# Antibody Fv variants against a bacterial replication control protein

The target is a bacterial replication control protein: MSVNTYVYPYPINVFIIGVLGMTVEQFCEIHDYRQSTVASWVTRNRSVATLPCDFLYCLSLSSGQSMGSVYDELLALEDKFLKGLNPKKKKENID

The starting Fv, with heavy (HC) and light (LC) chains each numbered sequentially, is: VH: QVQLQQSGPRLVRPSQTLSLTCAISGDSIDTLFVTWSWIRQSPSRGLEWLGRTFVAYLRRNDYAVSVKSRITVNPDTSRNQFTLQLNSVTPEDTALYYCARTGTSEDSGNRGFDYWGQGTLVTVSS VL: QSALTQPASVSGSPGQSITISCTGTSSDKGFAYSVSWYQQHPDKAPKVLLYEVTKRPSGVSSRFSGSKSGNTASLTISGLQAEDQADYHCSSLGPGPQYVFGGGTKLTVL

This is the structural model for those sequences.
């Protein structure tokens, strides 16, 4: 996590907090999703490709986007997240 | 200290495009988890959010359903500003236009519109 | 027609407390977490008073407080002062995302 970031850059956190404007805890409560399950994905850096479809559906309901559109955005966020874990390898692409 | 300075024409003819610019100082347009919005106010409609740009990580725009077919919000990172374009305007688009910032954090998903521009009264008339 | 319902006007005397309501729809579960309140004096931009229903930004007087019950959020102004005479707007962030505003409430201090 960069010194200038107030939000952990894992795709779920960025999408829910940045795009949806709610905390991950609030999102889970709204959708009756177990927060401890989502927290474990964040802690373990679970890949976007393995996220359950029912979670993607909750994101789609809150964003008004199709599940496919949500998935594509999460993949793009994941690419940025993984590059942040290896900033030297991408120095010229990271300002 | 964050300041938002608006500019643009105050008179626009029907069917033309309304264009406004919001210049940002004291903050960067690509600051993580900050979004930049256009909001307008009229006596008949009150405050009405029009759209936002979210520049961090993904270039993403969200638009109000009521204007989605006519609106574009364009960030310009090199000039640290963002613009509103509203096409095919009618007299119903006459309003006081504001730009505004919204911030977020892990413990607060939505901190509201915490900084506003000074407002630009745009009249749509022949 | 605004998506959030506010009374058109309220009034109070100096030193009293007043409350302004903001009612969303029951289908907007995010309403309970996302309400913000703005004060707007004539010819000025709105100024945020509260966010996430109850939270007060730095520099906003503790006379302004918020609460919720069901699908209604409330702004309470205690120790009413003449300078509190203004328009008050509520706002929420709904699905889409879509920011919505109430119709506004004119507060008169008698």
């Amino acid at each position: 996590m960069s010194v200038n970031t107030y939000v952990y850059p894992y795709p779920i956190n960025v999408f829910i907090i940045g795009v949806l404007g709610m905390t991950v805890e609030q999102f889970c409560e709204i959708h009756d999703y177990r927060q401890s399950t989502v927290a474990s994905w964040v802690t373990r850096n679970r890949s976007v490709a393995t996220l359950p479809c029912d979670f993607l559906y909750c994101l789609s309901l809150s964003s008004g986007q199709s599940m496919g559109s949500v998935y594509d955005e999460l993949l793009a966020l994941e690419d940025k997240f993984l590059k942040g874990l290896n900033p030297k390898k991408k120095k010229e692409n990271i300002d | 200290q964050v300041q938002l300075q608006q500019s643009g024409p105050r008179l626009v003819r029907p069917s033309q495009t309304l264009s406004l610019t919001c210049a940002i100082s004291g903050d960067s347009i690509d600051t993580l988890f900050v979004t930049w919005s256009w909001i307008r106010q009229s006596p008949s409609r009150g405050l009405e959010w029009l759209g936002r740009t979210f520049v961090a990580y993904l270039r993403r725009n969200d638009y109000a359903v009521s204007v989605k077919s006519r609106i574009t919000v364009n960030p310009d990172t090199s000039r640290n500003q963002f613009t509103l374009q509203l096409n095919s305007v009618t007299p119903e688009d006459t309003a006081l236009y504001y730009c505004a910032r919204t911030g977020t954090s892990e413990d607060s998903g939505n901190r509201g519109f915490d900084y506003w521009g000074q407002g630009t009264l745009v009249t749509v008339s022949s | 027609q605004s998506a959030l319902t506010q009374p058109a006007s309220v009034s109070g005397s100096p030193g009293q407390s007043i409350t302004i309501s903001c009612t969303g729809t029951s289908s907007d579960k995010g309403f309970a977490y996302s309400v913000s309140w703005y004060q707007q004096h004539p010819d000025k931009a709105p100024k945020v008073l509260l966010y996430e229903v109850t939270k007060r930004p730095s520099g906003v007087s503790s006379r302004f407080s918020g609460s919720k019950s069901g699908n209604t959020a409330s702004l309470t102004i205690s120790g009413l002062q003449a300078e509190d005479q203004a328009d008050y707007h509520c706002s929420s962030l709904g699905p889409g995302p879509q920011y919505v505003f109430g119709g506004g409430t004119k507060l008169t201090v008698l």

Every structure and binding outcome described here is a computational prediction, not a measurement.

Mutant 1. HC T104I and E106H are made on the starting Fv, which is the parent until a mutant improves on it. HC Thr104 grazes target Ile17, while HC Glu106 rests on target Val7 and hydrogen-bonds to the backbone of target Tyr8. Following these changes, the Fv is predicted to bind about as tightly as the parent, and neither is kept. The isoleucine packs against target Ile17 and Gly18, but the histidine makes only glancing contacts, so a gain and a loss may cancel.

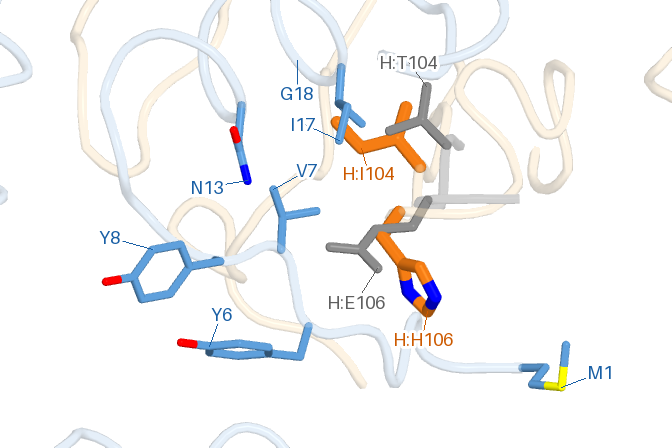
HC T104I and E106H near target Val7, Tyr8, Ile17 and Gly18, with old side chains gray, new ones orange and target residues blue. Each close-up shows one of several predicted models, with close polar atoms joined by dashes; a bond that most other predictions lack is treated as absent in the text.

Mutant 2. HC L58H replaces a leucine lying against target Leu77. According to the structural model, binding is essentially unaffected, so the parent stays. The histidine still meets Leu77 and hydrogen-bonds to target Glu73, while HC Arg111 picks up target Val3. The new bond may only repay the cost of taking polar groups out of water.

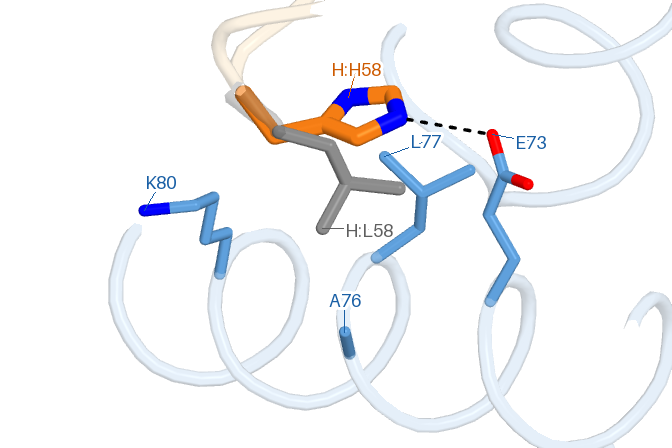
HC L58H beside target Glu73 and Leu77.

Mutant 3. HC N110H alters an asparagine that just brushes target Gly21. It makes no real difference to predicted binding and is not kept. The histidine touches Gly21 just as lightly, which suggests that neither side chain contributes much.

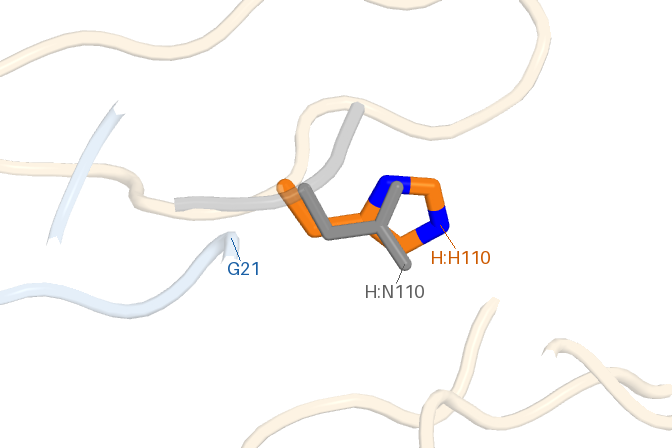
HC N110H beside target Gly21.

Mutant 4. HC R60F replaces an arginine that packs against target Val19, hydrogen-bonds to target Gln65 and forms a salt bridge with target Glu73. The mutant's predicted affinity sinks below the parent's, and the arginine stays. Phenylalanine reaches Val19 and Glu73, the pose shifts, and HC Leu58 gains target Ala76. The ring reproduces neither polar interaction and leaves the target's carboxylate without its partner, which likely explains the drop.

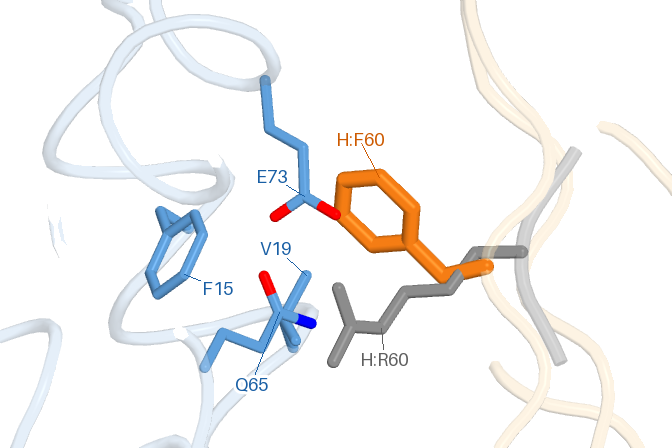
HC R60F among target Val19, Gln65 and Glu73.

Mutant 5. The binder is changed by LC P95S, at a proline resting on target Ser62. No net effect on binding is predicted, and the change is dropped. Serine makes the same contact, so the proline ring seems unnecessary for it.

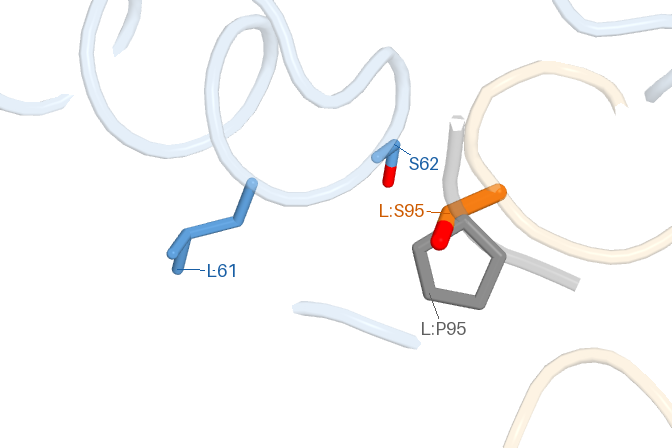
LC P95S next to target Leu61 and Ser62.

Mutant 6. HC E106N and LC P95N alter the glutamate at target Val7 and Tyr8 and the proline at target Ser62. The computed picture is probably no real difference in affinity, so the parent stands. HC Asn106 loses Val7 but keeps the bond to the Tyr8 backbone, and LC Asn95 still meets Ser62. A neutral amide can bond to backbone too, so the glutamate's charge appears dispensable.

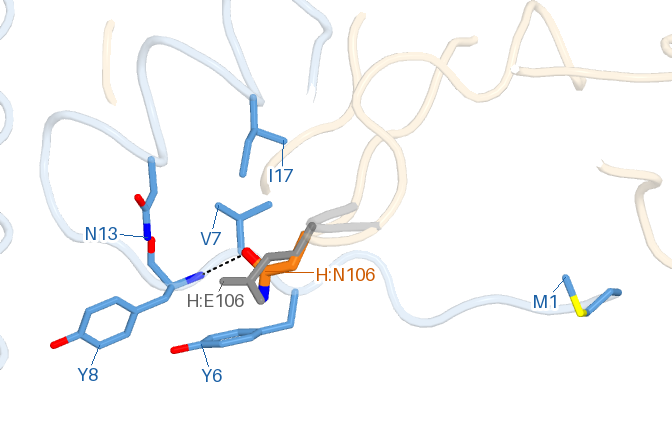
HC E106N near target Val7 and Tyr8.

Mutant 7. HC F33A removes a ring that covers target Val7 and Val14. Following this change, the Fv is expected to bind about as tightly as the parent, which is retained. Alanine still touches Val7, and HC Phe54 takes up Val14, perhaps compensating for the missing ring.

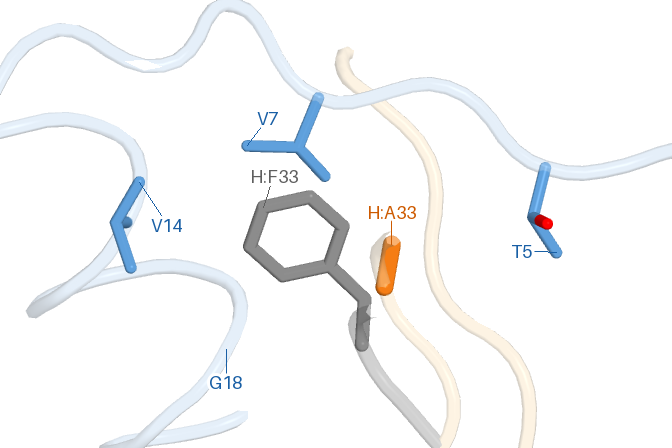
HC F33A facing target Val7 and Val14.

Mutant 8. HC G109W and LC K29W introduce two tryptophans. HC Gly109 skims target Ile17, Gly21, Met22 and Thr23, and LC Lys29 lies against target Ile30. According to the model, the pair decreases binding, and it is dropped. Yet HC Trp109 packs against target Val7 and Ile17, LC Trp29 spans target Met22, Ile30 and Ser62, and HC Asn110 gains a bond to the target Gly21 backbone. These contacts do not explain the loss, though the added bulk might strain either loop.

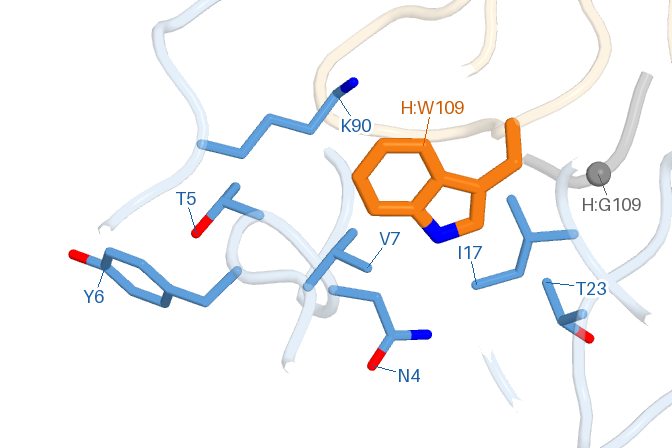
HC G109W near target Val7, Ile17 and Thr23, with the parent laid onto the mutant's pose.

Mutant 9. Next come HC Y57R and S105Y. HC Tyr57 contacts target Val14, Leu77 and Lys80, its backbone hydrogen-bonding to the last, while HC Ser105 lightly touches target Tyr6 and Ile17. The pair hurts predicted binding badly and is discarded. No reliable pose emerges, so there are no new contacts to interpret. Arginine may be a poor match for a hydrophobic patch beside a lysine, but the larger residue at HC 105 could also be responsible.

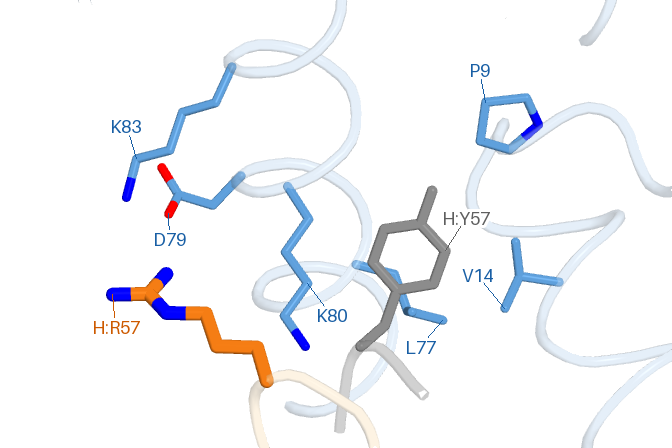
HC Y57R laid onto the parent's pose, near target Val14, Leu77 and Lys80.

Mutant 10. LC G30R adds a side chain where glycine only grazes target Ile30. The mutant's predicted affinity rises above the parent's, making it the new parent. The arginine hydrogen-bonds to the backbones of target Leu20 and Ser62 and lies along target Met22, although LC Gly96 loses its backbone bond to Ser62. The gain probably comes from a side chain long enough to offer hydrogen-bond donors to backbone carbonyls while covering a methionine.

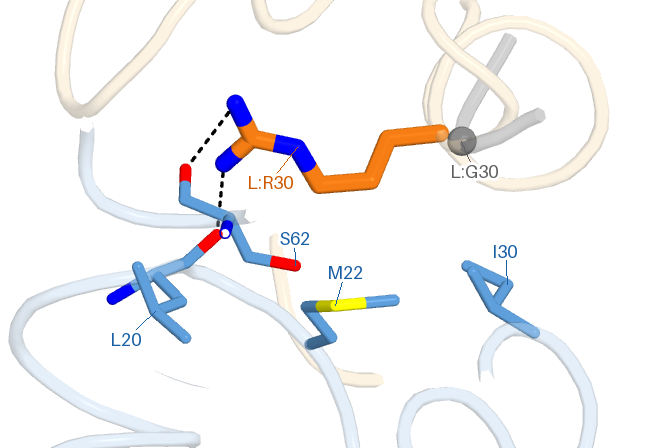
LC G30R among target Leu20, Met22, Ile30 and Ser62.

Mutant 11. The binder is changed by HC F33Y and T104S. In the current parent, HC Phe33 covers target Val7, Val14 and Ile17, and HC Thr104 meets target Ile17 and Gly21. Enhanced binding is predicted, and both changes carry forward. Each new residue keeps the same partners, while HC Leu32 gains Val7 and HC Tyr57 loses Val14. A subtly better fit is plausible, but the contacts give no clear reason, and neither change can be credited alone.

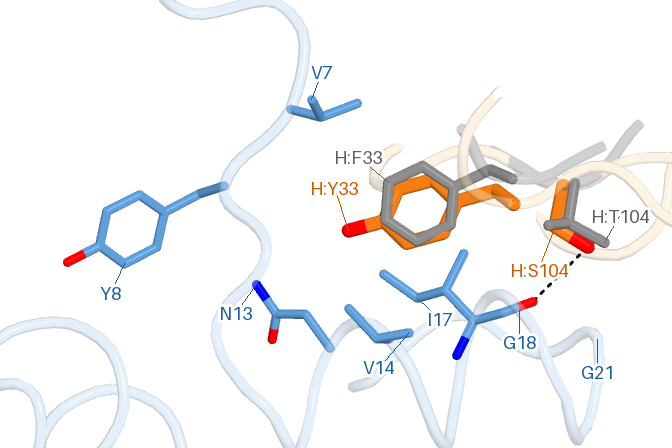
HC F33Y and T104S near target Val7, Val14, Ile17 and Gly21.

Mutant 12. HC F54L replaces a ring spanning target Val14, Gly18 and Val19. The modelled result is probably no real difference in affinity, and phenylalanine stays. Leucine retains only Val19, suggesting that the ring's wider reach adds little.

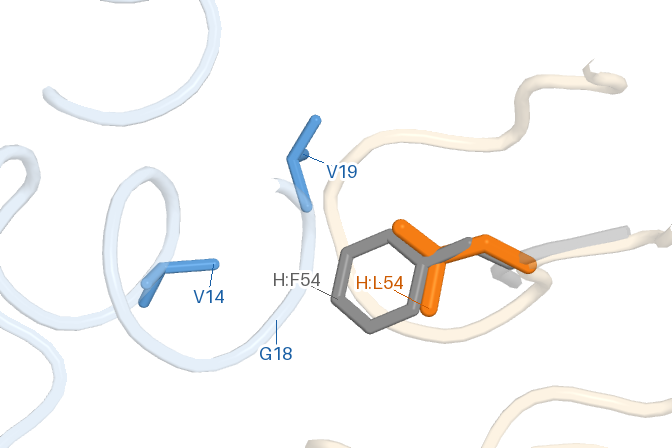
HC F54L beside target Val14, Gly18 and Val19.

Mutant 13. LC L93I swaps a leucine seated on target Gly21 for its isomer. Following this change, the Fv is predicted to bind less tightly, so leucine is kept. Isoleucine only skims target Leu20 and Gly21, although HC Glu106 gains contact with target Val7 and LC Gly96 recovers its bond to target Ser62. Branching closer to the backbone probably spoils the close approach that a glycine surface allows.

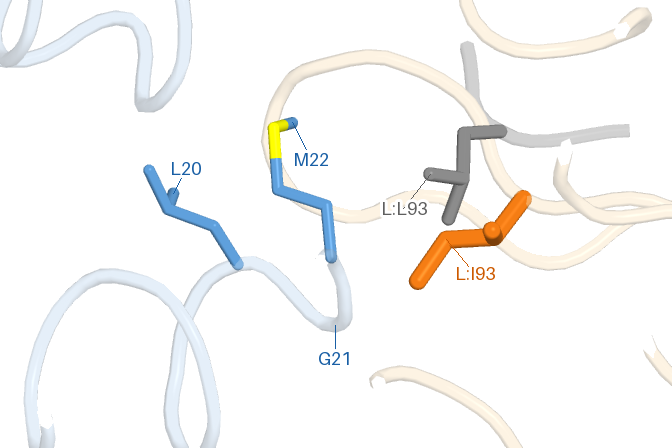
LC L93I facing target Leu20, Gly21 and Met22.

Mutant 14. HC G103R alters a glycine with no lasting target contact. According to the model, binding is about the same, and the change is not adopted. The arginine finds no steady partner either, so this position probably lies outside the working interface.

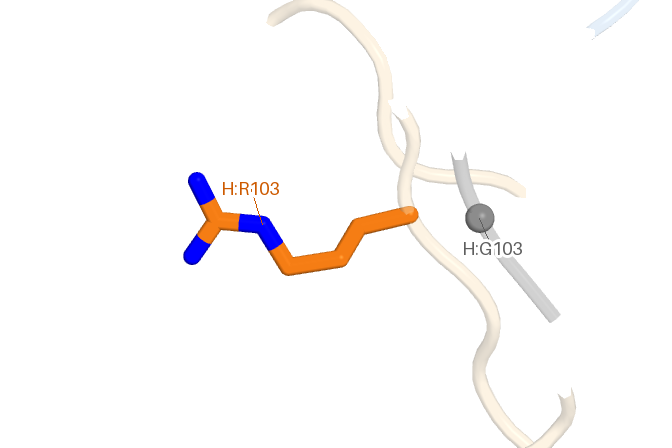
HC G103R, with no target residue close enough to draw.

Mutant 15. HC Y57I and L58H change neighbouring residues. In this parent, the tyrosine rests on target Pro9 and Lys80, and the leucine on target Glu73 and Leu77. The pair hurts predicted binding severely and is dropped. HC Ile57 takes over Glu73 and Leu77, while HC His58 sits on target Ala76. New hydrogen bonds form elsewhere, to target Tyr8 and Lys80, but HC Ser104 and Glu106 come off target Ile17 and HC Leu32 leaves target Val7. Since L58H alone is neutral on the starting Fv, loss of the tyrosine is the likelier cause.

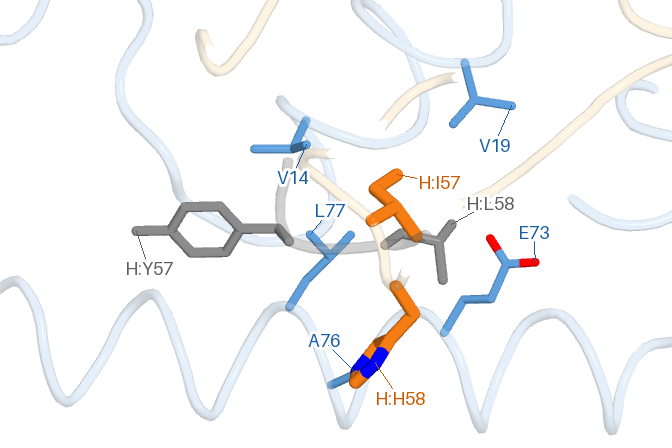
HC Y57I and L58H near target Glu73, Ala76 and Leu77, with the parent laid onto the mutant's pose.

Mutant 16. HC F54L is combined with HC N110P. The phenylalanine spans target Val14, Gly18 and Val19, and the asparagine now sits on target Gly21, sharing a backbone-to-backbone hydrogen bond with it. The mutant's predicted affinity falls below the parent's, so neither change is kept. Leucine again holds only Val19, proline touches Gly21 without the bond, and HC Ser104 loses target Ile17. F54L alone is neutral on this parent, which points to the proline, a residue that lacks a backbone NH and restricts loop shape.

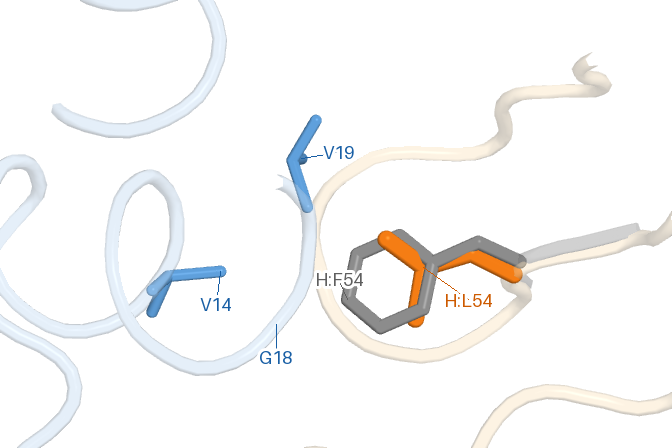
HC F54L in the double mutant, near target Val14, Gly18 and Val19.

Mutant 17. The binder is changed by HC Y33D and Y57V. HC Tyr33 covers target Val7, Val14 and Ile17, and HC Tyr57 meets target Pro9 and Lys80. A large impairment of binding is predicted, and the parent stands. The pose shifts, putting HC Asp33 on target Tyr6 and Val7, and HC Val57 on target Ala76, Leu77 and Lys80. LC Pro97 gains target Ser63, while HC Leu32 loses Val7. Removing both rings and placing a charge by nonpolar residues probably undermines the packing, though the two effects cannot be separated.

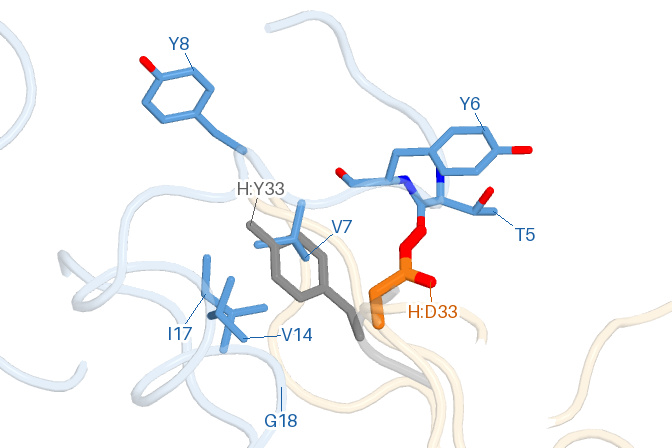
HC Y33D near target Tyr6, Val7, Val14 and Ile17.

Mutant 18. HC L32D and LC E52A replace a leucine on target Val7 and Val14 and a glutamate hydrogen-bonded to target Gln26. The prediction is a probable gain in affinity, and both changes are kept. Neither new residue holds a steady target contact. HC Tyr57 regains Val14 but stops packing against target Lys80, HC Phe54 leaves Val14, and HC Glu106 loses its bond to target Tyr8. The contacts do not account for the gain or show which change drives it.

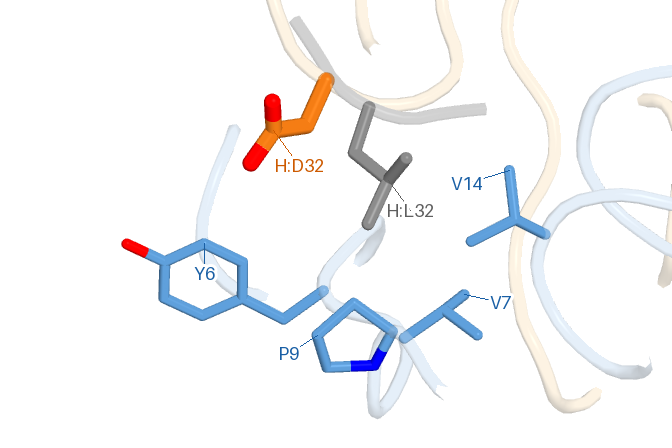
HC L32D near target Val7, Pro9 and Val14.

The best design overall is mutant 18, which carries HC L32D, F33Y and T104S with LC G30R and E52A. It is predicted to bind far better than the starting Fv, and its interface is modelled with confidence.

Its sequence is: VH: QVQLQQSGPRLVRPSQTLSLTCAISGDSIDTDYVTWSWIRQSPSRGLEWLGRTFVAYLRRNDYAVSVKSRITVNPDTSRNQFTLQLNSVTPEDTALYYCARTGSSEDSGNRGFDYWGQGTLVTVSS VL: QSALTQPASVSGSPGQSITISCTGTSSDKRFAYSVSWYQQHPDKAPKVLLYAVTKRPSGVSSRFSGSKSGNTASLTISGLQAEDQADYHCSSLGPGPQYVFGGGTKLTVL

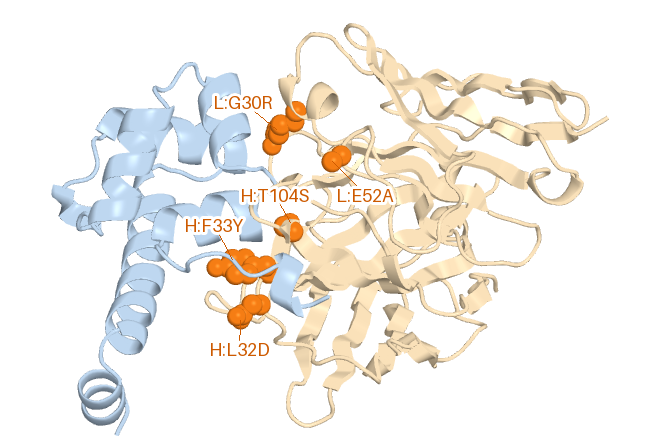
The whole final complex, with the target pale blue, the binder pale orange and side chains that differ from the start as orange spheres.

The predictions favor aromatic cover for the target's nonpolar surface. HC Tyr33 lies on target Val7, Val14 and Gly18, and HC Tyr57 on target Pro9 and Val14. Every mutant lacking HC Tyr57 fares far worse, though each carries a second change, whereas HC 33 tolerates alanine in the starting Fv. At HC 54, either phenylalanine or leucine serves to cover target Val19.

They also favor arginines with specific polar partners: HC Arg60 at target Gln65 and Glu73, and LC Arg30 at the target Ser62 backbone. Around target Ile17 and Gly21, close fit appears to matter, with a small polar residue at HC 104, a backbone free to hydrogen-bond at HC 110, and leucine at LC 93. HC Arg52 bonds to the target Val19 backbone and LC Tyr33 to target Glu29 in both the first and final designs, though neither is varied. HC 58, 103 and 106 and LC 95 accept substitutions with little predicted effect.

The predictions argue against replacing HC Tyr57, trading HC Arg60 for a nonpolar ring, or placing isoleucine at LC 93 or proline at HC 110. Aspartate at HC 33 and tryptophans at HC 109 and LC 29 are also suspect, although they are tested only in double mutants.